The target was a DUF86 domain-containing protein from Candidatus Methanollivieraceae.

Target sequence: MNELTRALVEALQKDLGFLAKGVIAHSCEEIEKNDSNLKKEDLPILFDHVEKRIAFIKDEITARRIVGQLSDRFG

Starting nanobody, numbered sequentially along its chain: QVQLVESGGGLVQAGGSLTLSCVASGRTDSIKAMGWFRQAPGKEREFVAAIRWYTDSTNYADSVKGRFTISRDDAKNTVYLQMNSLKPEETAVYYCAAMSRYGKLSDISSYAYWGQGTQVTVSS

In silico complex, binder last:
């Protein structure tokens, strides 16, 4: 995992616990990236996919809150 | 596409108050945040305030903190900017903006949709 990906996983652990790593890894795969080549420029597209996965696990309102907080932090 | 229409601009005396409104229409289900920017004559467009749509997370330019308040009514797809204790240097065209992809609230490059602007003039 590169430093960006590790920081994203750590930030999500508060809300998702052990699911955080899988959510990030699968979201990277959906945009044809991985946990080693993800770049800051990828984050807007990645976050759309992260939102969809969290919405499936929890709900849409919670997903938008969590990803909005990520976007505020990693900007 | 998203269309933004500002209202509420006008002439006000220094120390006065004004409320701006911005109504979003079109494909509003994609909106992640809305905000206000302003442009004084001869200056670059600058960030004023923004609010994240479902979290109510807000960000303000340092120059307006404590005097301006951003709020929203998601049922009406509307964002409001309450401006108190207005100063003459805040005379500008105020633009409503919306982002449809995630980004920092204060980053002008994150905003894809823009209104036509509403003039605010603060007289001394």

All structures and effects described here came from computational prediction rather than measurement, and real binding may differ.

The first variant, Y102D/L105Y, was a poorer predicted binder than the starting nanobody. Y102 in CDR3 had rested against the target's F47, E51, V67 and S71 and hydrogen-bonded to E51, while L105 only grazed the target's D72. The variant could not be placed reliably on the target. Aspartate removes the ring and brings a negative charge toward E51, a plausible cause, although L105Y may have contributed.

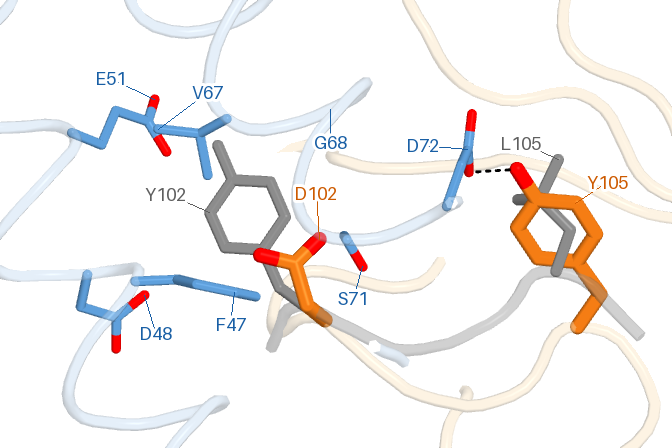
Y102D/L105Y near the target's F47, E51, V67, S71 and D72, with old side chains in gray, new ones in orange and target residues in blue. Each close-up shows one of several predicted models, with close polar atoms joined by dashes; the text goes by what most predictions agree on, which may be fewer bonds.

Y54L/S100V gave a better predicted binder and became the parent sequence. In CDR2, Y54 had touched the target's I61 and R64 and hydrogen-bonded to R64; leucine kept only the packing against R64. Position 100 in CDR3 had no consistent target contact before or after. Elsewhere, the binder's I31 gained a backbone hydrogen bond to R64, T55 met R64 and K104 met the target's D72, while hydrogen bonds from S57 to D72 and from the G103 backbone to the target's S71 disappeared. The loops may have settled more favorably, but neither mutation could be credited alone.

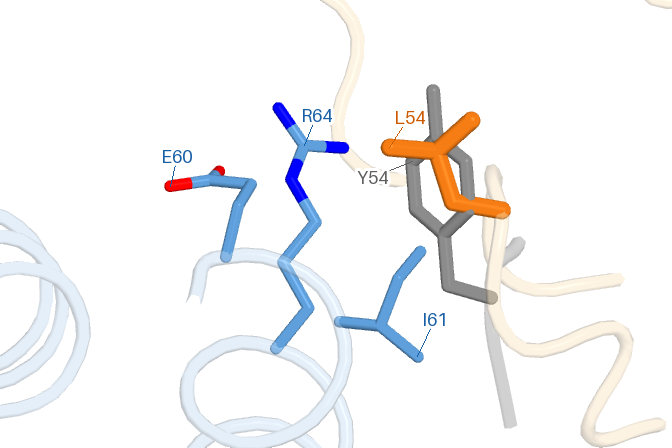
Y54L beside the target's E60, I61 and R64.

With R101K/G103L, both in CDR3, the nanobody was a poorer predicted binder than the parent sequence. R101 had formed a salt bridge with the target's D48, and G103 had lain at the edge of the target's S71. No dependable binding arrangement emerged. Lysine retains the positive charge, whereas leucine adds bulk and restricts a flexible backbone, so G103L seemed the likelier cause.

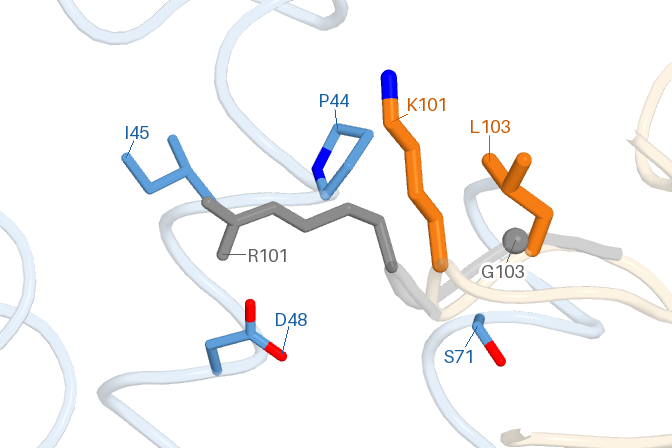
R101K/G103L with the target's P44, I45, D48 and S71.

Y102L/L105P made a much poorer predicted binder, whose position on the target was uncertain. Leucine is hydrophobic, but it offers neither the flat face that Y102 had laid against the target's F47 and V67 nor a hydroxyl for E51. L105 had little contact to lose, though proline could have distorted CDR3. Either change might have been responsible.

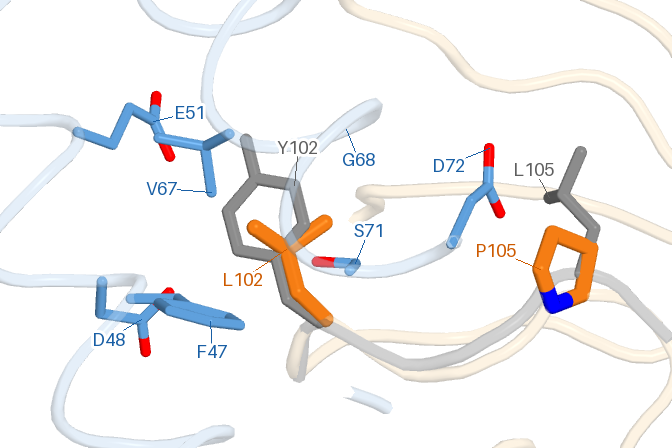
Y102L/L105P laid onto the parent's pose, near the target's F47, E51, V67 and D72.

The single mutation Y102R also produced a much poorer predicted binder. Tyrosine's packing and its hydrogen bond to the target's E51 gave way to a complex that could not be modelled with confidence. Arginine might in principle pair with the target's D48 or E51, so the result suggested that this site needed an aromatic ring more than a complementary charge.

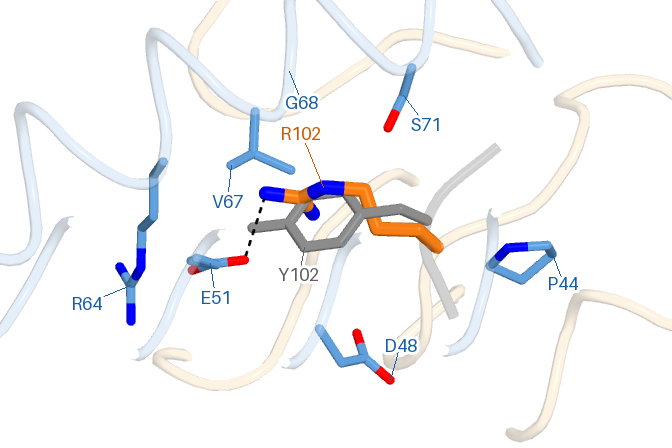
Y102R among the target's D48, E51, R64, V67 and S71.

The variant R52Y/K104S was a far poorer predicted binder and lacked a well-defined place on the target. R52 in CDR2 had lain over the target's G68 and formed a salt bridge with D72, while K104 in CDR3 had leaned on the target's D72 and G75. Removing both positive charges from around this aspartate probably mattered, though their shares could not be separated here.

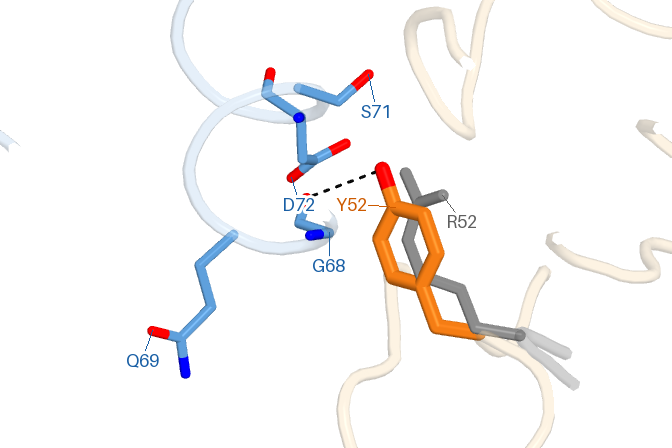
R52Y near the target's G68, Q69, S71 and D72.

R52Y alone yielded a poorer predicted binder, by a smaller margin than the pair. Tyrosine touched the target's G68 and D72 and hydrogen-bonded to the G68 backbone, but could not form the salt bridge. The binder's L54 also reached the target's E60, and G103 regained its backbone hydrogen bond to S71. These additions apparently did not make up for the lost charge pair. The comparison also suggested that K104S had added to the previous loss.

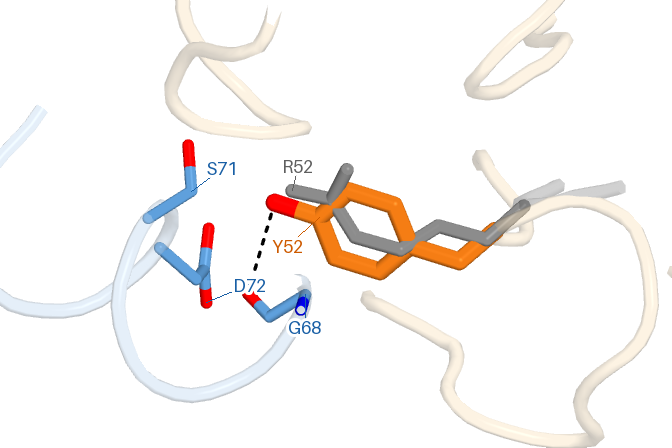
R52Y beside the target's G68, S71 and D72.

A much poorer predicted binder resulted from L54H/L105F. L54 had rested against the target's R64, and L105 had only skimmed D72; afterward, no arrangement of the complex was trustworthy. Histidine is more polar than leucine, and phenylalanine is bulkier. Since tyrosine had been tolerated at 54, a ring there was not in itself an explanation, and the cause stayed unclear.

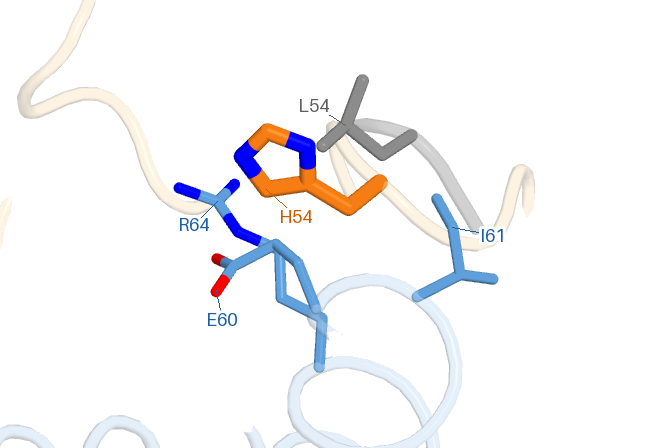
L54H laid onto the parent's pose, next to the target's E60, I61 and R64.

Y102W turned the nanobody into a much better predicted binder and was carried into the parent sequence. Tryptophan kept tyrosine's contacts with the target's F47, E51, V67 and S71 and extended them to D48, R64 and G68. It hydrogen-bonded to D48 as well as E51. The larger indole ring probably covered more of this helical surface, combining a broad nonpolar face with an NH donor suited to the acidic residues beside it. With no other mutation present, the gain belonged to this one.

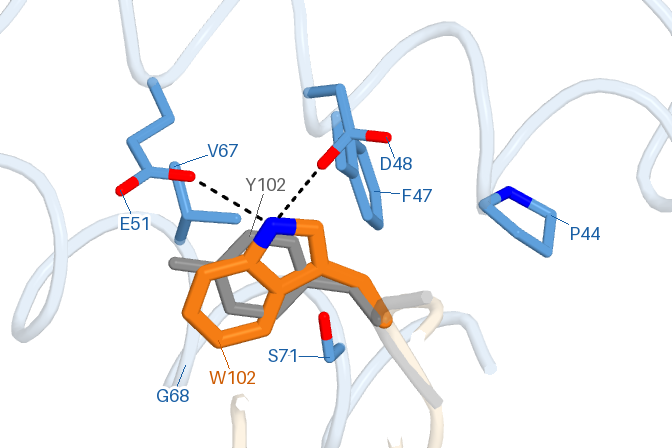
Y102W among the target's F47, D48, E51, V67, G68 and S71.

Against this new parent sequence, L54D/W102N was a far poorer predicted binder, with no reliable placement. Asparagine can donate hydrogen bonds, but is too small to cover the target surface that W102 had spanned, from F47 to S71. Aspartate at 54 traded leucine's nonpolar contact with the target's R64 for a possible charge pair. The missing ring seemed the likelier problem, though the mutations were not separated.

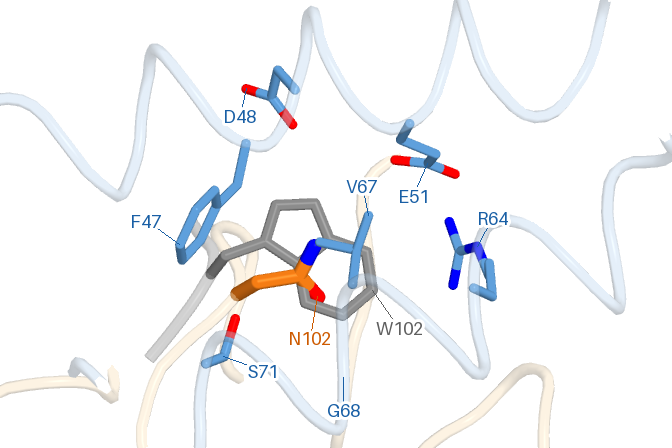
W102N laid onto the parent's pose, near the target's F47, D48, E51, R64 and V67.

R52K left the nanobody a much poorer predicted binder. Arginine had covered the target's G68 and paired with D72, whereas the lysine variant found no convincing fit. Positive charge alone was evidently insufficient. Arginine's longer reach and flat guanidinium group probably let it lie over the small glycine while also engaging the aspartate.

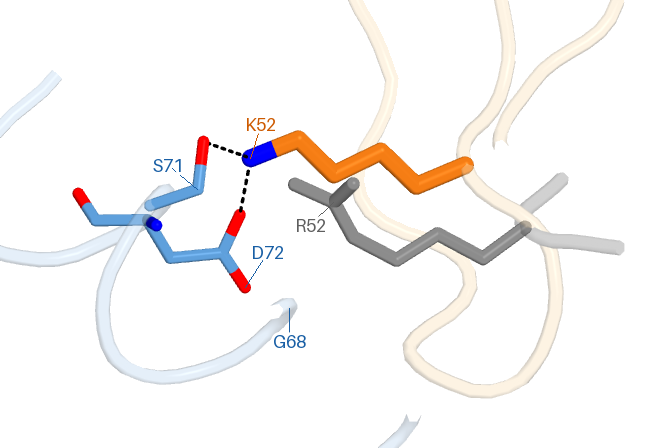
R52K beside the target's G68, S71 and D72.

The pair W53Y/D107K gave a better predicted binder, and both mutations joined the parent sequence. Position 53 in CDR2 only brushed the target's R64 with either ring. D107 in CDR3 had made no consistent contact, and K107 just reached the target's G75. The binder's I31 lost its backbone hydrogen bond to R64. These contacts did not explain the gain; a more positive CDR3 may have suited the acidic residues on this face of the target, but neither mutation was tested alone.

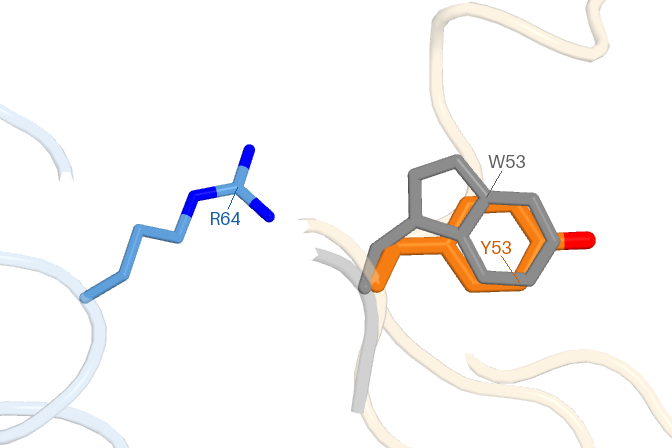
W53Y next to the target's R64.

G103F/K104F was a much poorer predicted binder, and its orientation on the target was unresolved. G103 had made glancing contact with the target's S71 and D72, and K104 had lain against D72 and G75. Adjacent phenylalanines may have crowded the loop next to W102, and the variant also lost a flexible glycine and a positive charge near D72.

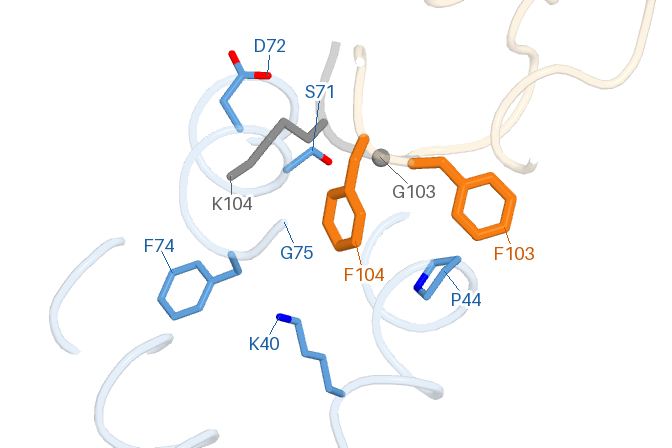
G103F/K104F near the target's P44, S71, D72, F74 and G75.

Introducing D29S/W102Y produced a poorer predicted binder. Position 29 in CDR1 had no stable target contact in either form. Tyrosine at 102 still touched the target's F47, D48, E51 and V67 and hydrogen-bonded to E51 and R64, but it lacked tryptophan's packing against R64 and G68 and its hydrogen bond to D48. This agreed with the earlier gain from Y102W, although an effect of D29S could not be excluded.

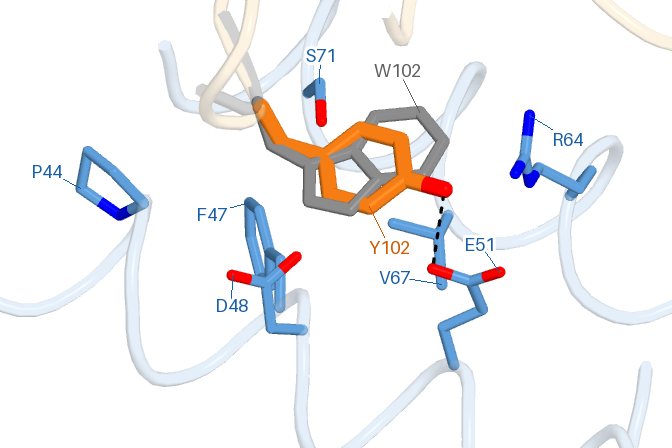
W102Y among the target's F47, D48, E51, R64 and V67.

R52Y/L105Y came out as a far poorer predicted binder. Y52 touched the target's G68 and D72, but an ordinary hydrogen bond to D72 replaced arginine's salt bridge and its bond to the G68 backbone. Y105 rested against D72 without the backbone hydrogen bond that L105 made in this parent. The binder's W102 lost its hydrogen bond to the target's D48. New contacts from the binder's K32 to E51, and from W102 and the G103 backbone to S71, apparently could not offset the weakened hold on D72.

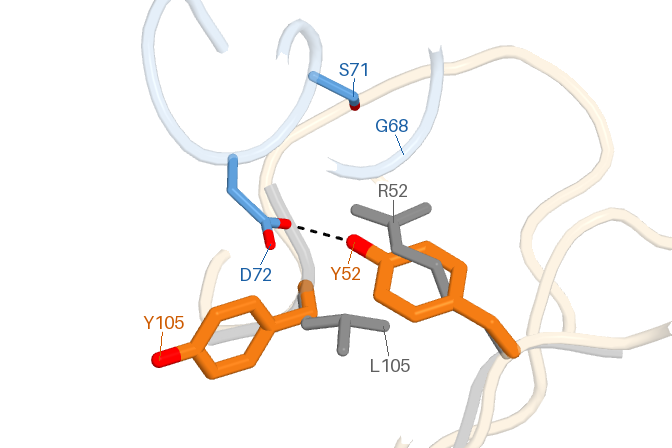
R52Y/L105Y with the target's G68, S71 and D72.

K32D/G103H likewise made a much poorer predicted binder, with no credible bound arrangement. K32 in CDR1 had formed a salt bridge with the target's D48, despite sitting near the like-charged R64. Aspartate might have relieved that repulsion, but would have faced the acidic D48 instead. Histidine also added bulk where G103 had skirted the target's S71 and D72, so either mutation could have been at fault.

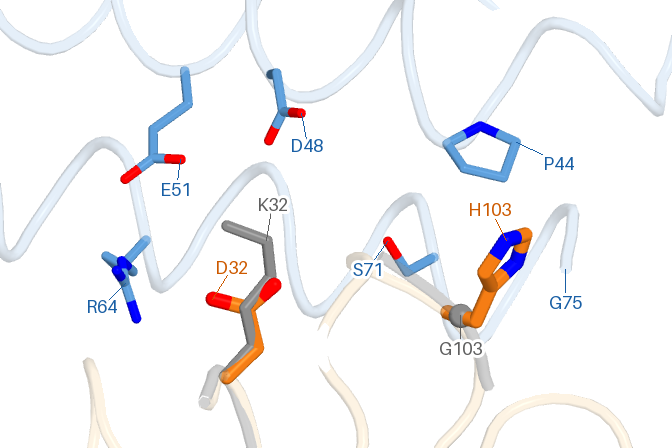
K32D/G103H laid onto the parent's pose, near the target's D48, E51, R64 and S71.

R101K alone was about as good a predicted binder as the parent sequence and was not kept. In this parent, R101 lay against the target's P44 and I45, while lysine only grazed P44. That packing therefore seemed to matter little. The result also pointed toward G103L as the problem in R101K/G103L, though R101 had been paired with the target's D48 in that earlier background.

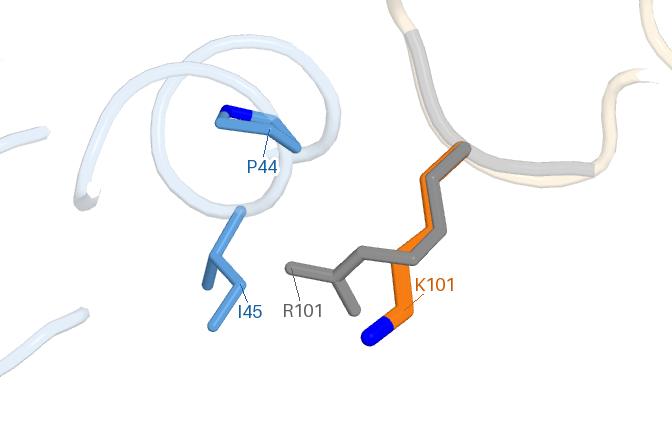
R101K beside the target's P44 and I45.

R52Y, now made in the parent containing W102, Y53 and K107, was a much poorer predicted binder. Tyrosine preserved the contact with the target's G68 and the hydrogen bond to its backbone, but lost the salt bridge to D72. The binder's L54 gained contact with the target's E60, and W102 and the G103 backbone engaged S71. Once again, extra contacts elsewhere did not appear to replace arginine's pairing with D72.

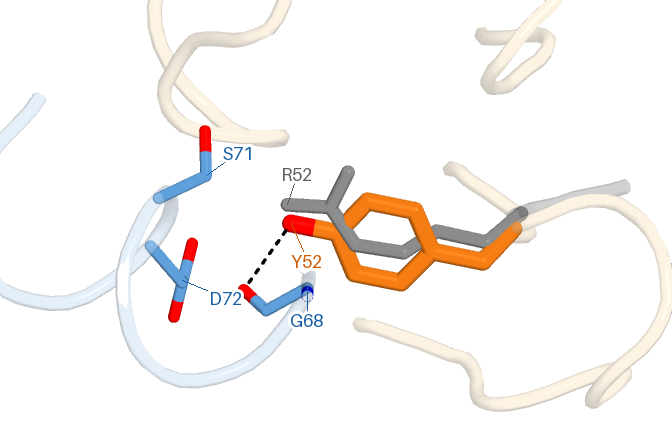
R52Y near the target's G68, S71 and D72.

The best design carried W53Y/Y54L/S100V/Y102W/D107K. It was a much better predicted binder than the starting nanobody, and its interface was modelled with confidence.

Final sequence: QVQLVESGGGLVQAGGSLTLSCVASGRTDSIKAMGWFRQAPGKEREFVAAIRYLTDSTNYADSVKGRFTISRDDAKNTVYLQMNSLKPEETAVYYCAAMVRWGKLSKISSYAYWGQGTQVTVSS

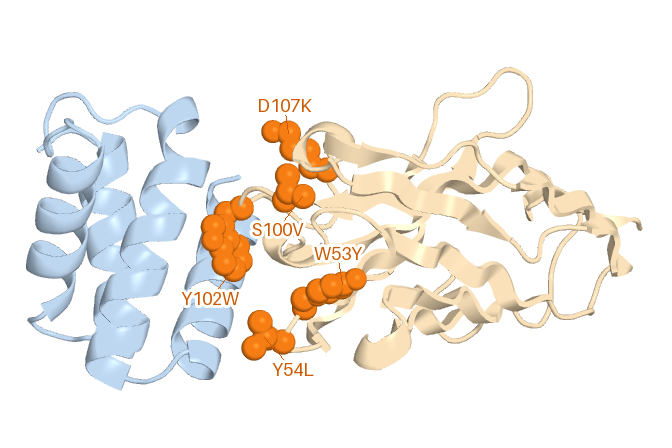
The final complex, with the target in pale blue, the binder in pale orange and side chains that differ from the start as orange spheres.

For this target, the predictions favored an interface built on binder positions 102 and 52. Position 102 called for a large aromatic side chain with a hydrogen-bond donor, with tryptophan preferred to tyrosine, to cover the target's F47, R64, V67 and G68 and engage D48 and E51. Position 52 called specifically for arginine, lying over the target's G68 and pairing with D72; neither lysine nor tyrosine could stand in for it.

Around these, the favored design used the binder's K32 to pair with the target's D48, L54 and T55 to rest against R64, and K104 and the L105 backbone to meet D72. Position 101 accepted arginine or lysine. L54 with V100, and Y53 with K107, were favored only as pairs. The predictions argued against small, aliphatic or charged residues at 102 and any replacement tried for R52. On weaker evidence from paired mutations, they also disfavored bulk at 103, rings or proline at 105, and removing the positive charges at 32 and 104.